Biochemist: The target is an Hpt domain-containing protein from a Planctomycetaceae bacterium: MSHERPSITPSMESSSRIINRQAALTRLGGSEQLFNDMVGFFREDAPQLSEAARQAVTDQDDAETRRTAHSLKGLAANIEASEVVRLAQQLEDLGRTGQLDEAPAVLHALNRAVADVMTACERSE

The starting nanobody, numbered sequentially along its chain, is: EVQLVESGGGLVQAGGSLRLSCAASGSTAISGLMRWYRQAPGKQRELVASIYDSGVTLYVDSVKGRFTISRDNAENTLYLQMNSLKPEDTAVYYCWDLRSFGVLQSYWGQGTQVTVSS

Here is the predicted structure of the unmutated complex.
């Protein structure tokens, strides 16, 4: 006798939640090649930007925190990696207002979000 | 459309220096990201350095401390100062520019040859 109940099996979190491919393609005029290029730019630069942001927070350098967060936000926006965009915006705001005592938690979450995008990029070919 | 014209390449002895320039024309839009790439014979094109409109600069490990990327927004020109050149730096160097004209578009220069003799 089968019992109907909703599946609770966790879906393998699709890379579309980490990178919204369709939204990214729409903003890129439908260009698959440009989207792939933007993913490549993220892969090439995001790790160094994250490390630079971590160093800037450690150094209590407001301006560098703001600048590195701003650049990472732009890269993420181009591929609609919305969690990275959200967290990079928060870090940018903390840099702009000089509230770096609050930055470590945001930075930790941001680093995890970047790593998730990097993993999703490895599976996207 | 943006046109990118590189200059400053040439033949130099190991340990020497070169300064590459890339003049961008055809747009007043602010570039958010500019880069230098290089391609050695028989190899894939590889990133060398990035510069963002924020002023942030990034380098691949093999050129850190030796190369400096910079830009002059008023002149719409990208630079690469290359010091302590090694034979391994021999390549065609390409300027690259990412701009928005309603949608994002990227542009490549024609390339300039850098040859470093031992």
């Amino acid at each position: 006798m089968s019992h109907e109940r909703p599946s609770i099996t966790p879906s393998m979190e699709s890379s579309s939640r980490i990178i919204n491919r369709q939204a990214a393609l729409t903003r890129l005029g439908g260009s698959e090649q440009l989207f792939n290029d933007m993913v490549g730019f993220f892969r090439e630069d995001a790790p160094q930007l994250s490390e630079a942001a971590r160093q800037a927070v450690t150094d209590q350098d407001d301006a560098e925190t703001r600048r590195t967060a701003h650049s990472l936000k732009g890269l993420a926006a181009n591929i609609e990696a919305s969690e990275v965009v959200r967290l990079a915006q928060q870090l940018e705001d903390l840099g702009r207002t000089g509230q770096l005592d609050e930055a470590p938690a945001v930075l930790h979450a941001l680093n995890r979000a970047v790593a998730d995008v990097m993993t999703a990029c490895e599976r996207s070919e | 459309e943006v046109q990118l014209v590189e200059s400053g390449g040439g033949l130099v002895q190991a340990g020497g220096s070169l300064r590459l320039s890339c003049a961008a024309s055809g747009s007043t839009a602010i570039s958010g990201l500019m880069r230098w790439y290089r391609q050695a014979p028989g190899k894939q094109r590889e990133l060398v350095a990035s510069i963002y409109d924020s002023g942030v600069t990034l380098y691949v490990d093999s050129v850190k401390g030796r190369f400096t990327i910079s830009r002059d927004n008023a002149e719409n020109t990208l630079y690469l100062q290359m010091n302590s050149l090694k034979p391994e730096d021999t390549a065609v160097y390409y300027c690259w520019d990412l701009r928005s004209f309603g949608v994002l578009q990227s542009y490549w220069g024609q390339g300039t040859q850098v040859t470093v003799s031992s």

Structural biologist: Every structure and change in binding here is computed, not measured.

Biochemist: The first round is Gly32→Gln + Leu33→Phe + Val103→Phe. In CDR1, Gly32 has no steady contact and Leu33 grazes target Asp45 and Leu75; in CDR3, Val103 brushes target Arg27 and Gly29. What is the expected outcome?

Structural biologist: Probably improved binding, so this becomes the reference. Gln32 hydrogen-bonds to target Asn78, Phe33 rests against Phe41 and Leu75, and Phe103 against Leu28 and Gly29. Larger side chains plausibly fill gaps, though the credit can't be divided.

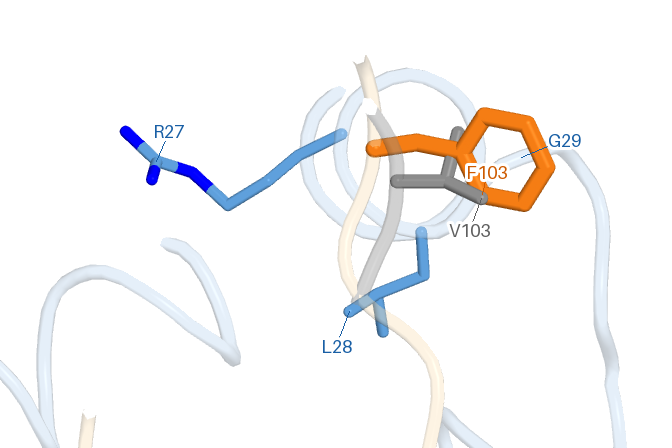
Val103→Phe beside Arg27, Leu28 and Gly29, with the old side chain gray, the new one orange and target residues blue. Each close-up shows one of several predicted models, with close polar atoms joined by dashes; the description keeps to bonds found in a majority of the models.

Biochemist: Next is Leu58→Glu + Leu98→Tyr + Phe103→Asn. Leu58, in CDR2, lies against target Asp45, Gln48 and Leu49, Leu98 against Met38, and Phe103 against Leu28 and Gly29. Does this improve or worsen binding?

Structural biologist: It is predicted to worsen it greatly. No reliable pose emerges, so any explanation is tentative, but Glu58 would bring a negative charge near target Asp45.

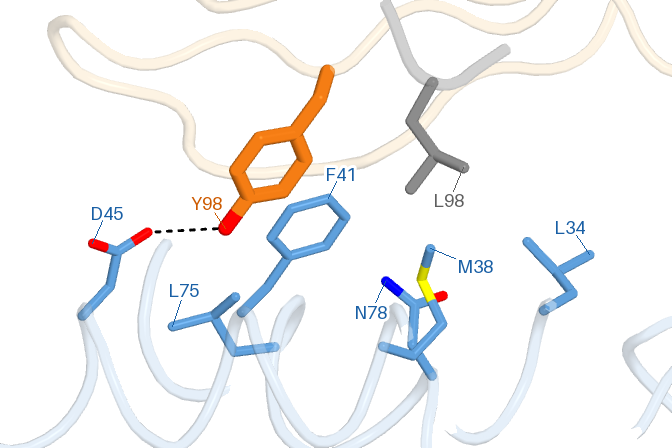
Leu98→Tyr with target Met38, Phe41 and Leu75.

Biochemist: Take Ser54→Leu + Tyr59→Gly + Phe103→Trp. Ser54 touches target Arg67 and hydrogen-bonds to Ser71, Tyr59 makes a backbone hydrogen bond to Gln48, and Phe103 covers Leu28 and Gly29. Harmful or helpful?

Structural biologist: Neither, the prediction suggests, and the reference stays. Leu54 meets target Arg67 and His70, Gly59 hardly reaches Gln48, and Trp103 keeps the same partners. Binder Asp53 gains a hydrogen bond to His70, perhaps offsetting those lost.

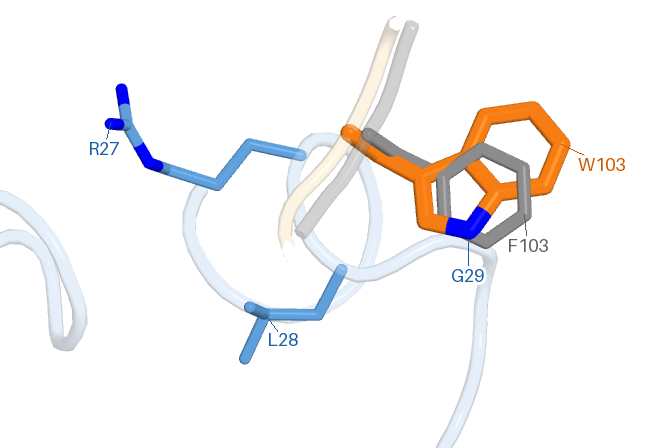
Phe103→Trp with target Arg27, Leu28 and Gly29.

Biochemist: In the reference, Val56 sits against target Arg67 and Thr68, Leu58 against Asp45, Gln48 and Leu49, and Leu104 against Leu28 and Asn78. After Val56→Thr + Leu58→Arg + Leu104→Tyr, does the binder attach better?

Structural biologist: No, far less well in the model. Arg58 forms a salt bridge with target Asp45 and Tyr104 a backbone hydrogen bond with Arg27, but Thr56 makes only glancing contact and binder Tyr52 stops packing against Asp45. The new polar bonds may not repay the disturbed CDR2 packing.

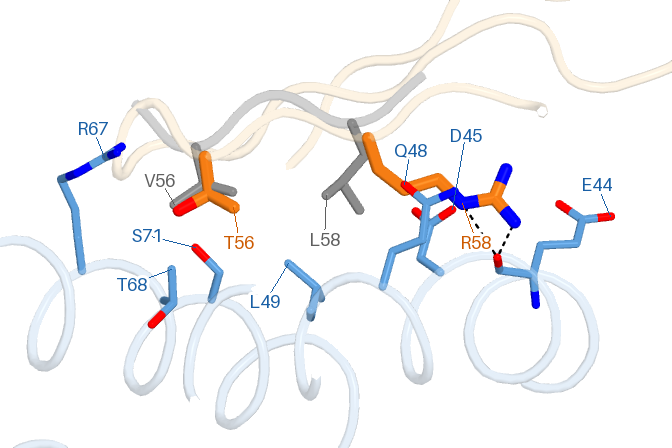
Leu58→Arg + Val56→Thr with target Asp45, Gln48, Leu49, Arg67 and Thr68.

Biochemist: Phe103→Ile alone replaces the ring lying on target Leu28 and Gly29. Is that variant a weaker or stronger partner?

Structural biologist: Apparently neither, as computed, so Phe103 stays. Ile103 retains only the Gly29 contact, suggesting that an aromatic ring adds little here.

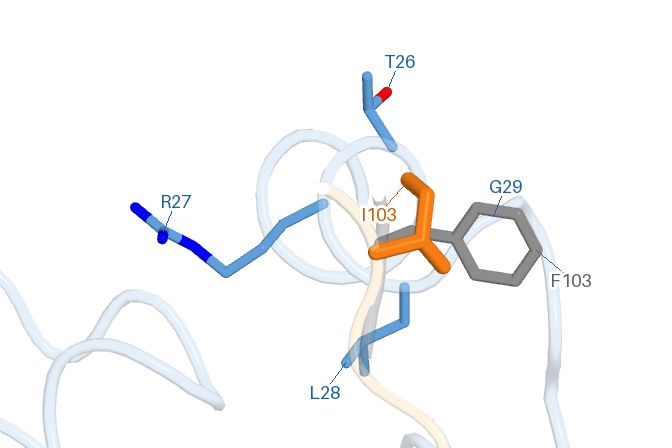
Phe103→Ile with target Arg27, Leu28 and Gly29.

Biochemist: What do you expect from Gln32→Pro + Leu98→Val + Leu104→Met? Gln32 hydrogen-bonds to target Asn78, Leu98 touches Met38, and Leu104 touches Leu28 and Asn78.

Structural biologist: Probably diminished binding. None of the new residues holds a steady contact. Binder Phe101 settles against target Leu34, Asp37 and Met38, seemingly without making up the loss.

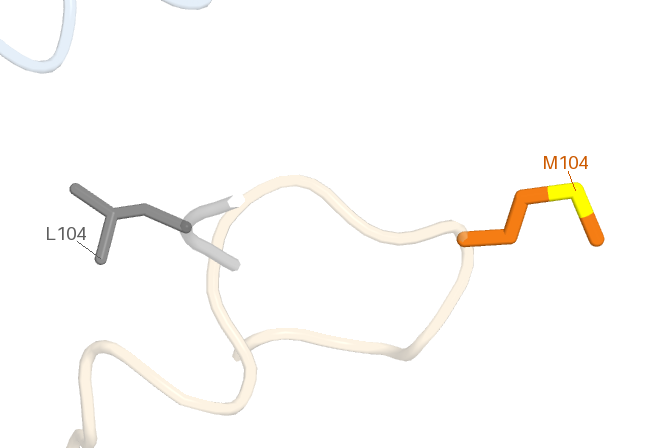
Leu104→Met, with the old binder overlaid on the new pose and no target residue near enough to draw.

Biochemist: Now Arg35→Ile + Phe103→Thr + Leu104→Tyr. Arg35 leans on target Phe41 and forms salt bridges with Glu44 and Asp45; the other two share Leu28, with Phe103 also on Gly29 and Leu104 on Asn78. Does binding improve or worsen?

Structural biologist: It worsens sharply in the prediction. Ile35 keeps Phe41, Thr103 loses touch and Tyr104 just skims target Leu34. New contacts appear, including a salt bridge from binder Arg45 to target Asp37. Leaving the acidic pair without Arg35 is a likely cost, though it isn't isolated.

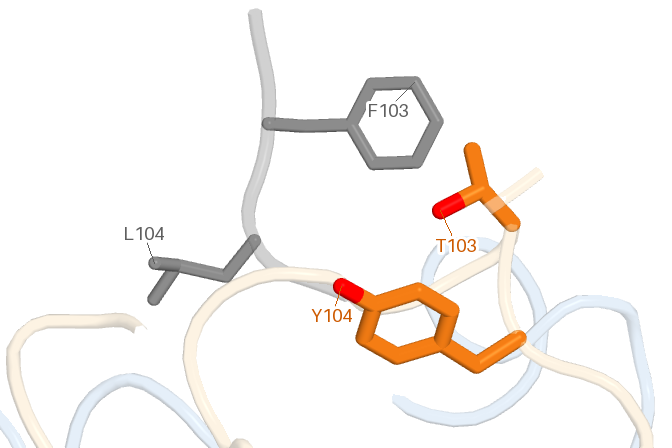
Leu104→Tyr + Phe103→Thr, with the old binder overlaid on the new pose and no target residue near enough to draw.

Biochemist: Is Ser54→Gly + Leu98→Ser + Ser106→Ala harmful or helpful? Ser54 engages target Arg67 and Ser71, Leu98 meets Met38, and Ser106 scarcely reaches Leu34.

Structural biologist: Computationally neither, so nothing is kept. All three lose most or all contact, and binder Leu104 leaves target Leu28 and Asn78. However, binder Phe101 takes over Met38, and Gln32 hydrogen-bonds to the backbone of target Gly74. The lost contacts look replaceable.

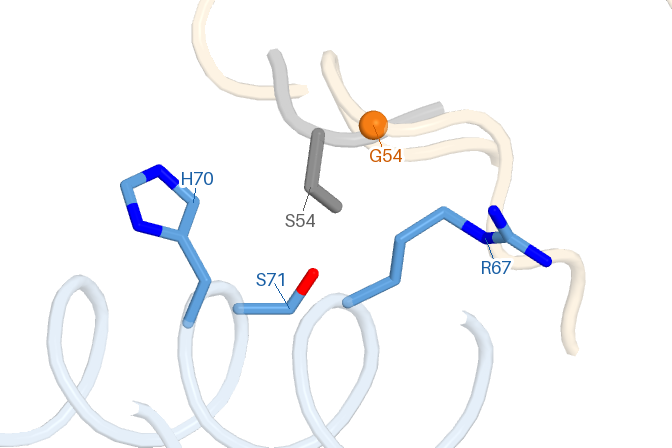
Ser54→Gly with target Arg67, His70 and Ser71.

Biochemist: Gln32→Met + Phe33→Thr + Leu104→Phe changes the residues bonded to target Asn78, resting on Phe41 and Leu75, and touching Leu28 and Asn78, respectively. Does the binder attach better?

Structural biologist: No, it is predicted to attach less well. Phe104 keeps its partners and adds target Arg27, but Met32 has no steady contact and Thr33 keeps only Phe41. The CDR1 losses probably outweigh that gain.

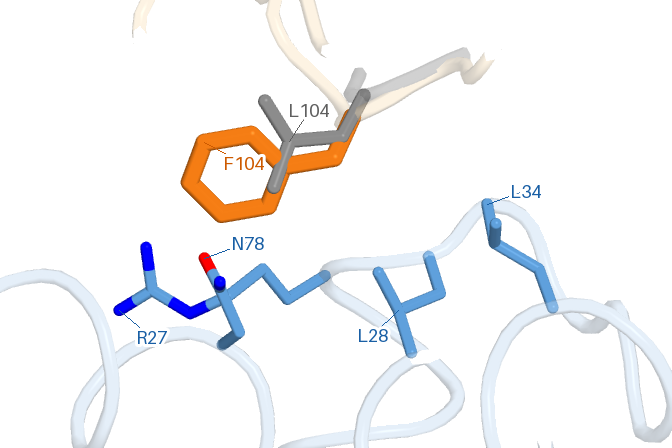
Leu104→Phe with target Arg27, Leu28, Leu34 and Asn78.

Biochemist: Gln32→Ile + Phe33→Leu + Phe103→Val alters the same CDR1 pair, plus the ring on target Leu28 and Gly29. Weaker or stronger?

Structural biologist: Weaker, it appears from the model. Ile32 and Val103 hold no steady contact, Leu33 only brushes target Asp45, and binder Leu104 loses its partners. Since isoleucine is tolerated at 103, I suspect CDR1 again.

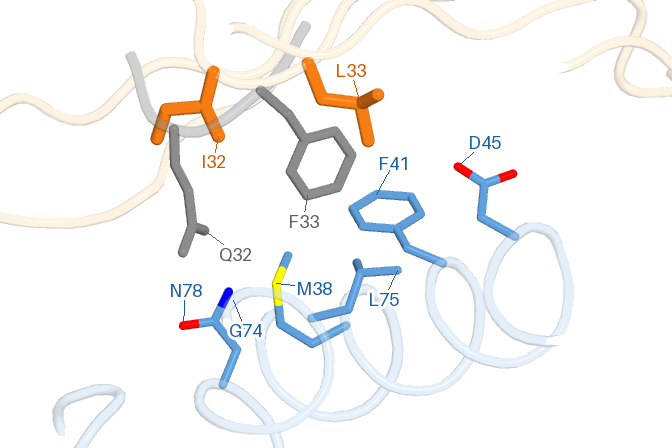
Phe33→Leu + Gln32→Ile with target Phe41, Asp45, Leu75 and Asn78.

Biochemist: What is expected of Phe33→Leu + Tyr52→Thr + Val56→Gln? Phe33 contacts target Phe41 and Leu75, Tyr52 hydrogen-bonds to Asp45 and lies against it and Ser71, and Val56 meets Arg67 and Thr68.

Structural biologist: Probably much diminished binding. The complex can't be placed with confidence, so there are no contacts to interpret. Removing two rings may hollow out the interface.

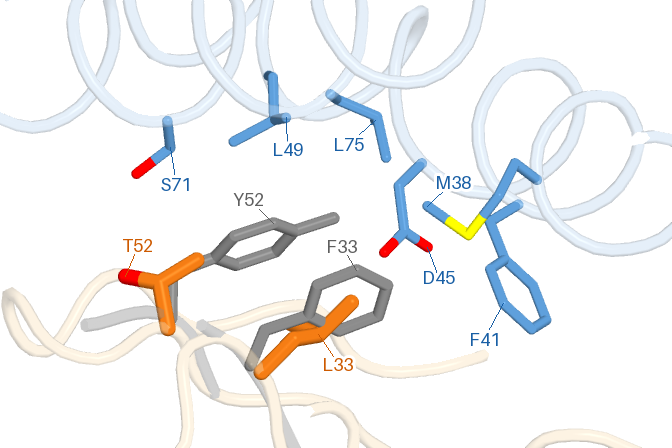
Phe33→Leu + Tyr52→Thr, with the variant overlaid on the earlier pose beside target Phe41, Asp45, Ser71 and Leu75.

Biochemist: Does Leu58→Tyr alone, where leucine nestles against target Asp45, Gln48 and Leu49, improve or worsen binding?

Structural biologist: It worsens predicted binding severely. Tyr58 keeps only Gln48, binder Tyr59 loses its backbone hydrogen bond there, and Phe33 leaves target Leu75. With the glutamate and arginine variants, this suggests a site suited to a medium-sized aliphatic side chain.

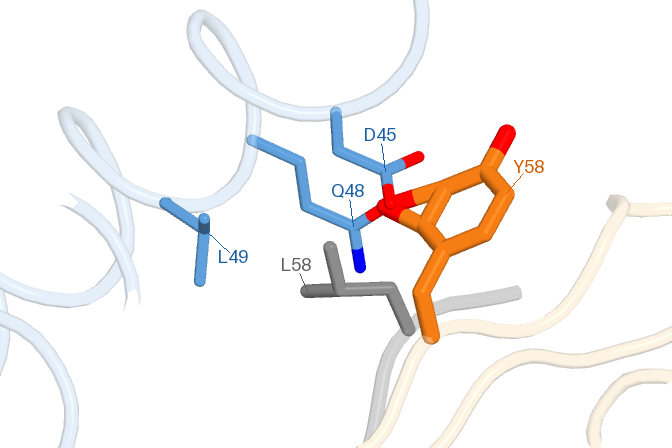
Leu58→Tyr with target Asp45, Gln48 and Leu49.

Biochemist: Ser106→Ile replaces a CDR3 residue that only skims target Leu34. Harmful or helpful?

Structural biologist: Helpful, by the prediction, and this is the new reference. Ile106 packs against target Leu34, Asp37 and Phe41. It likely buries a largely hydrophobic helical surface that serine and alanine are too small to cover.

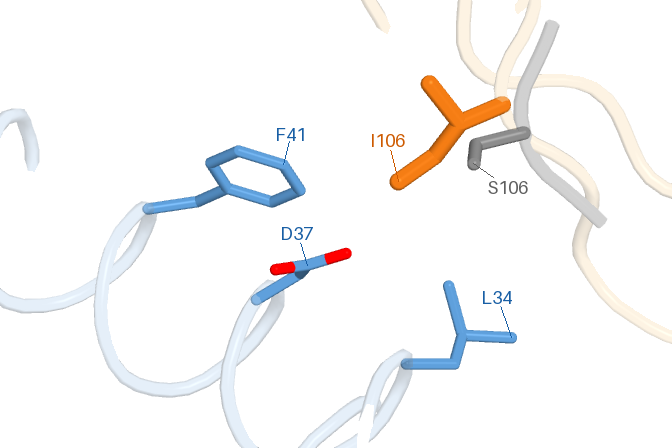
Ser106→Ile with target Leu34, Asp37 and Phe41.

Biochemist: Val56 rests on target Arg67 and Thr68. After Val56→Tyr, does the binder attach better?

Structural biologist: No, it is modelled to attach far less well. Tyr56 adds target Leu49, Ala52 and Glu64, but binder Ser50 loses its hydrogen bond to Asp45, Tyr59 its bond to Gln48, and Leu58 its hold on Leu49. The ring seems to gain contacts by displacing its neighbors.

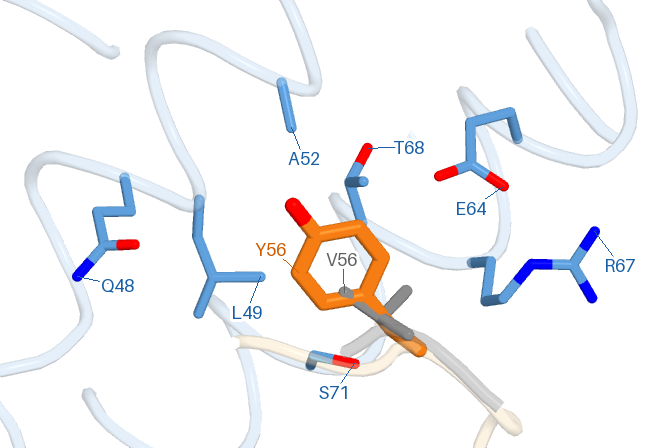
Val56→Tyr with target Leu49, Ala52, Glu64, Arg67 and Thr68.

Biochemist: In CDR3, Trp96 lies on target Phe41, while Ser100 and Gln105 have no steady contact. Is Trp96→Phe + Ser100→Pro + Gln105→Arg a weaker or stronger partner?

Structural biologist: Stronger, the prediction says, so all three enter the reference. Phe96 still meets Phe41, and Pro100 and Arg105 stay clear of the target. Binder Tyr52 gains target Leu75, while Leu104 leaves Leu28 and Asn78. These contacts don't explain the gain; a change in loop shape might.

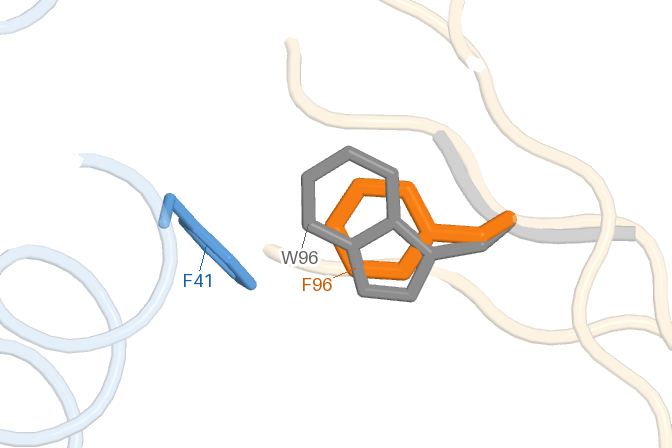
Trp96→Phe with target Phe41.

Biochemist: Phe103 now covers target Arg27, Leu28 and Gly29. What is the expected outcome of Phe103→Val?

Structural biologist: Probably unchanged binding, so the reference stands. Val103 touches only Leu28, which again suggests that size matters little here.

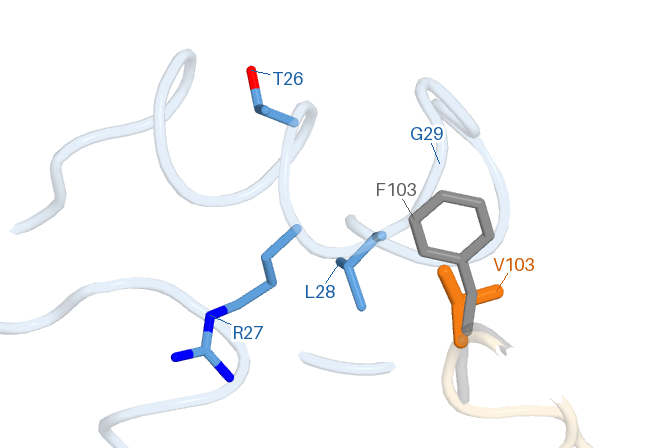
Phe103→Val with target Arg27, Leu28 and Gly29.

Biochemist: Which design is best overall?

Structural biologist: The one carrying Gly32→Gln + Leu33→Phe + Trp96→Phe + Ser100→Pro + Val103→Phe + Gln105→Arg + Ser106→Ile. It has a confidently modelled interface and is predicted to bind far better than the start: EVQLVESGGGLVQAGGSLRLSCAASGSTAISQFMRWYRQAPGKQRELVASIYDSGVTLYVDSVKGRFTISRDNAENTLYLQMNSLKPEDTAVYYCFDLRPFGFLRIYWGQGTQVTVSS

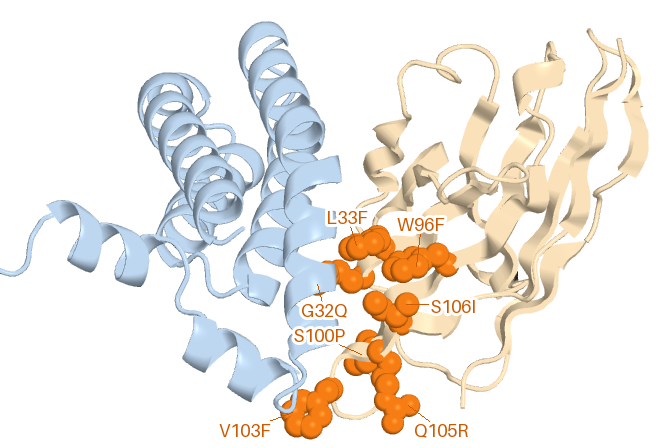
The final complex, with the target pale blue, the binder pale orange and side chains that differ from the start as orange spheres.

Biochemist: So what does this target want from a binder?

Structural biologist: The predictions favor hydrophobic cover around target Phe41, from aromatic rings at binder positions 33 and 96 and isoleucine at 106, which also reaches Leu34. They favor polar partners alongside: Arg35 for target Glu44 and Asp45, Ser50 and Tyr52 for Asp45, and Gln32 for Asn78, though none of these is tested alone.

The clearest preference is for compact aliphatic residues at binder positions 56 and 58. Avoid tyrosine at either, and probably charge at 58. Positions 54 and 98 appear more forgiving, and 103 accepts hydrophobic side chains of several sizes. Extra contacts seem worthwhile only when they leave the CDR2 network around target Asp45 and Gln48 intact.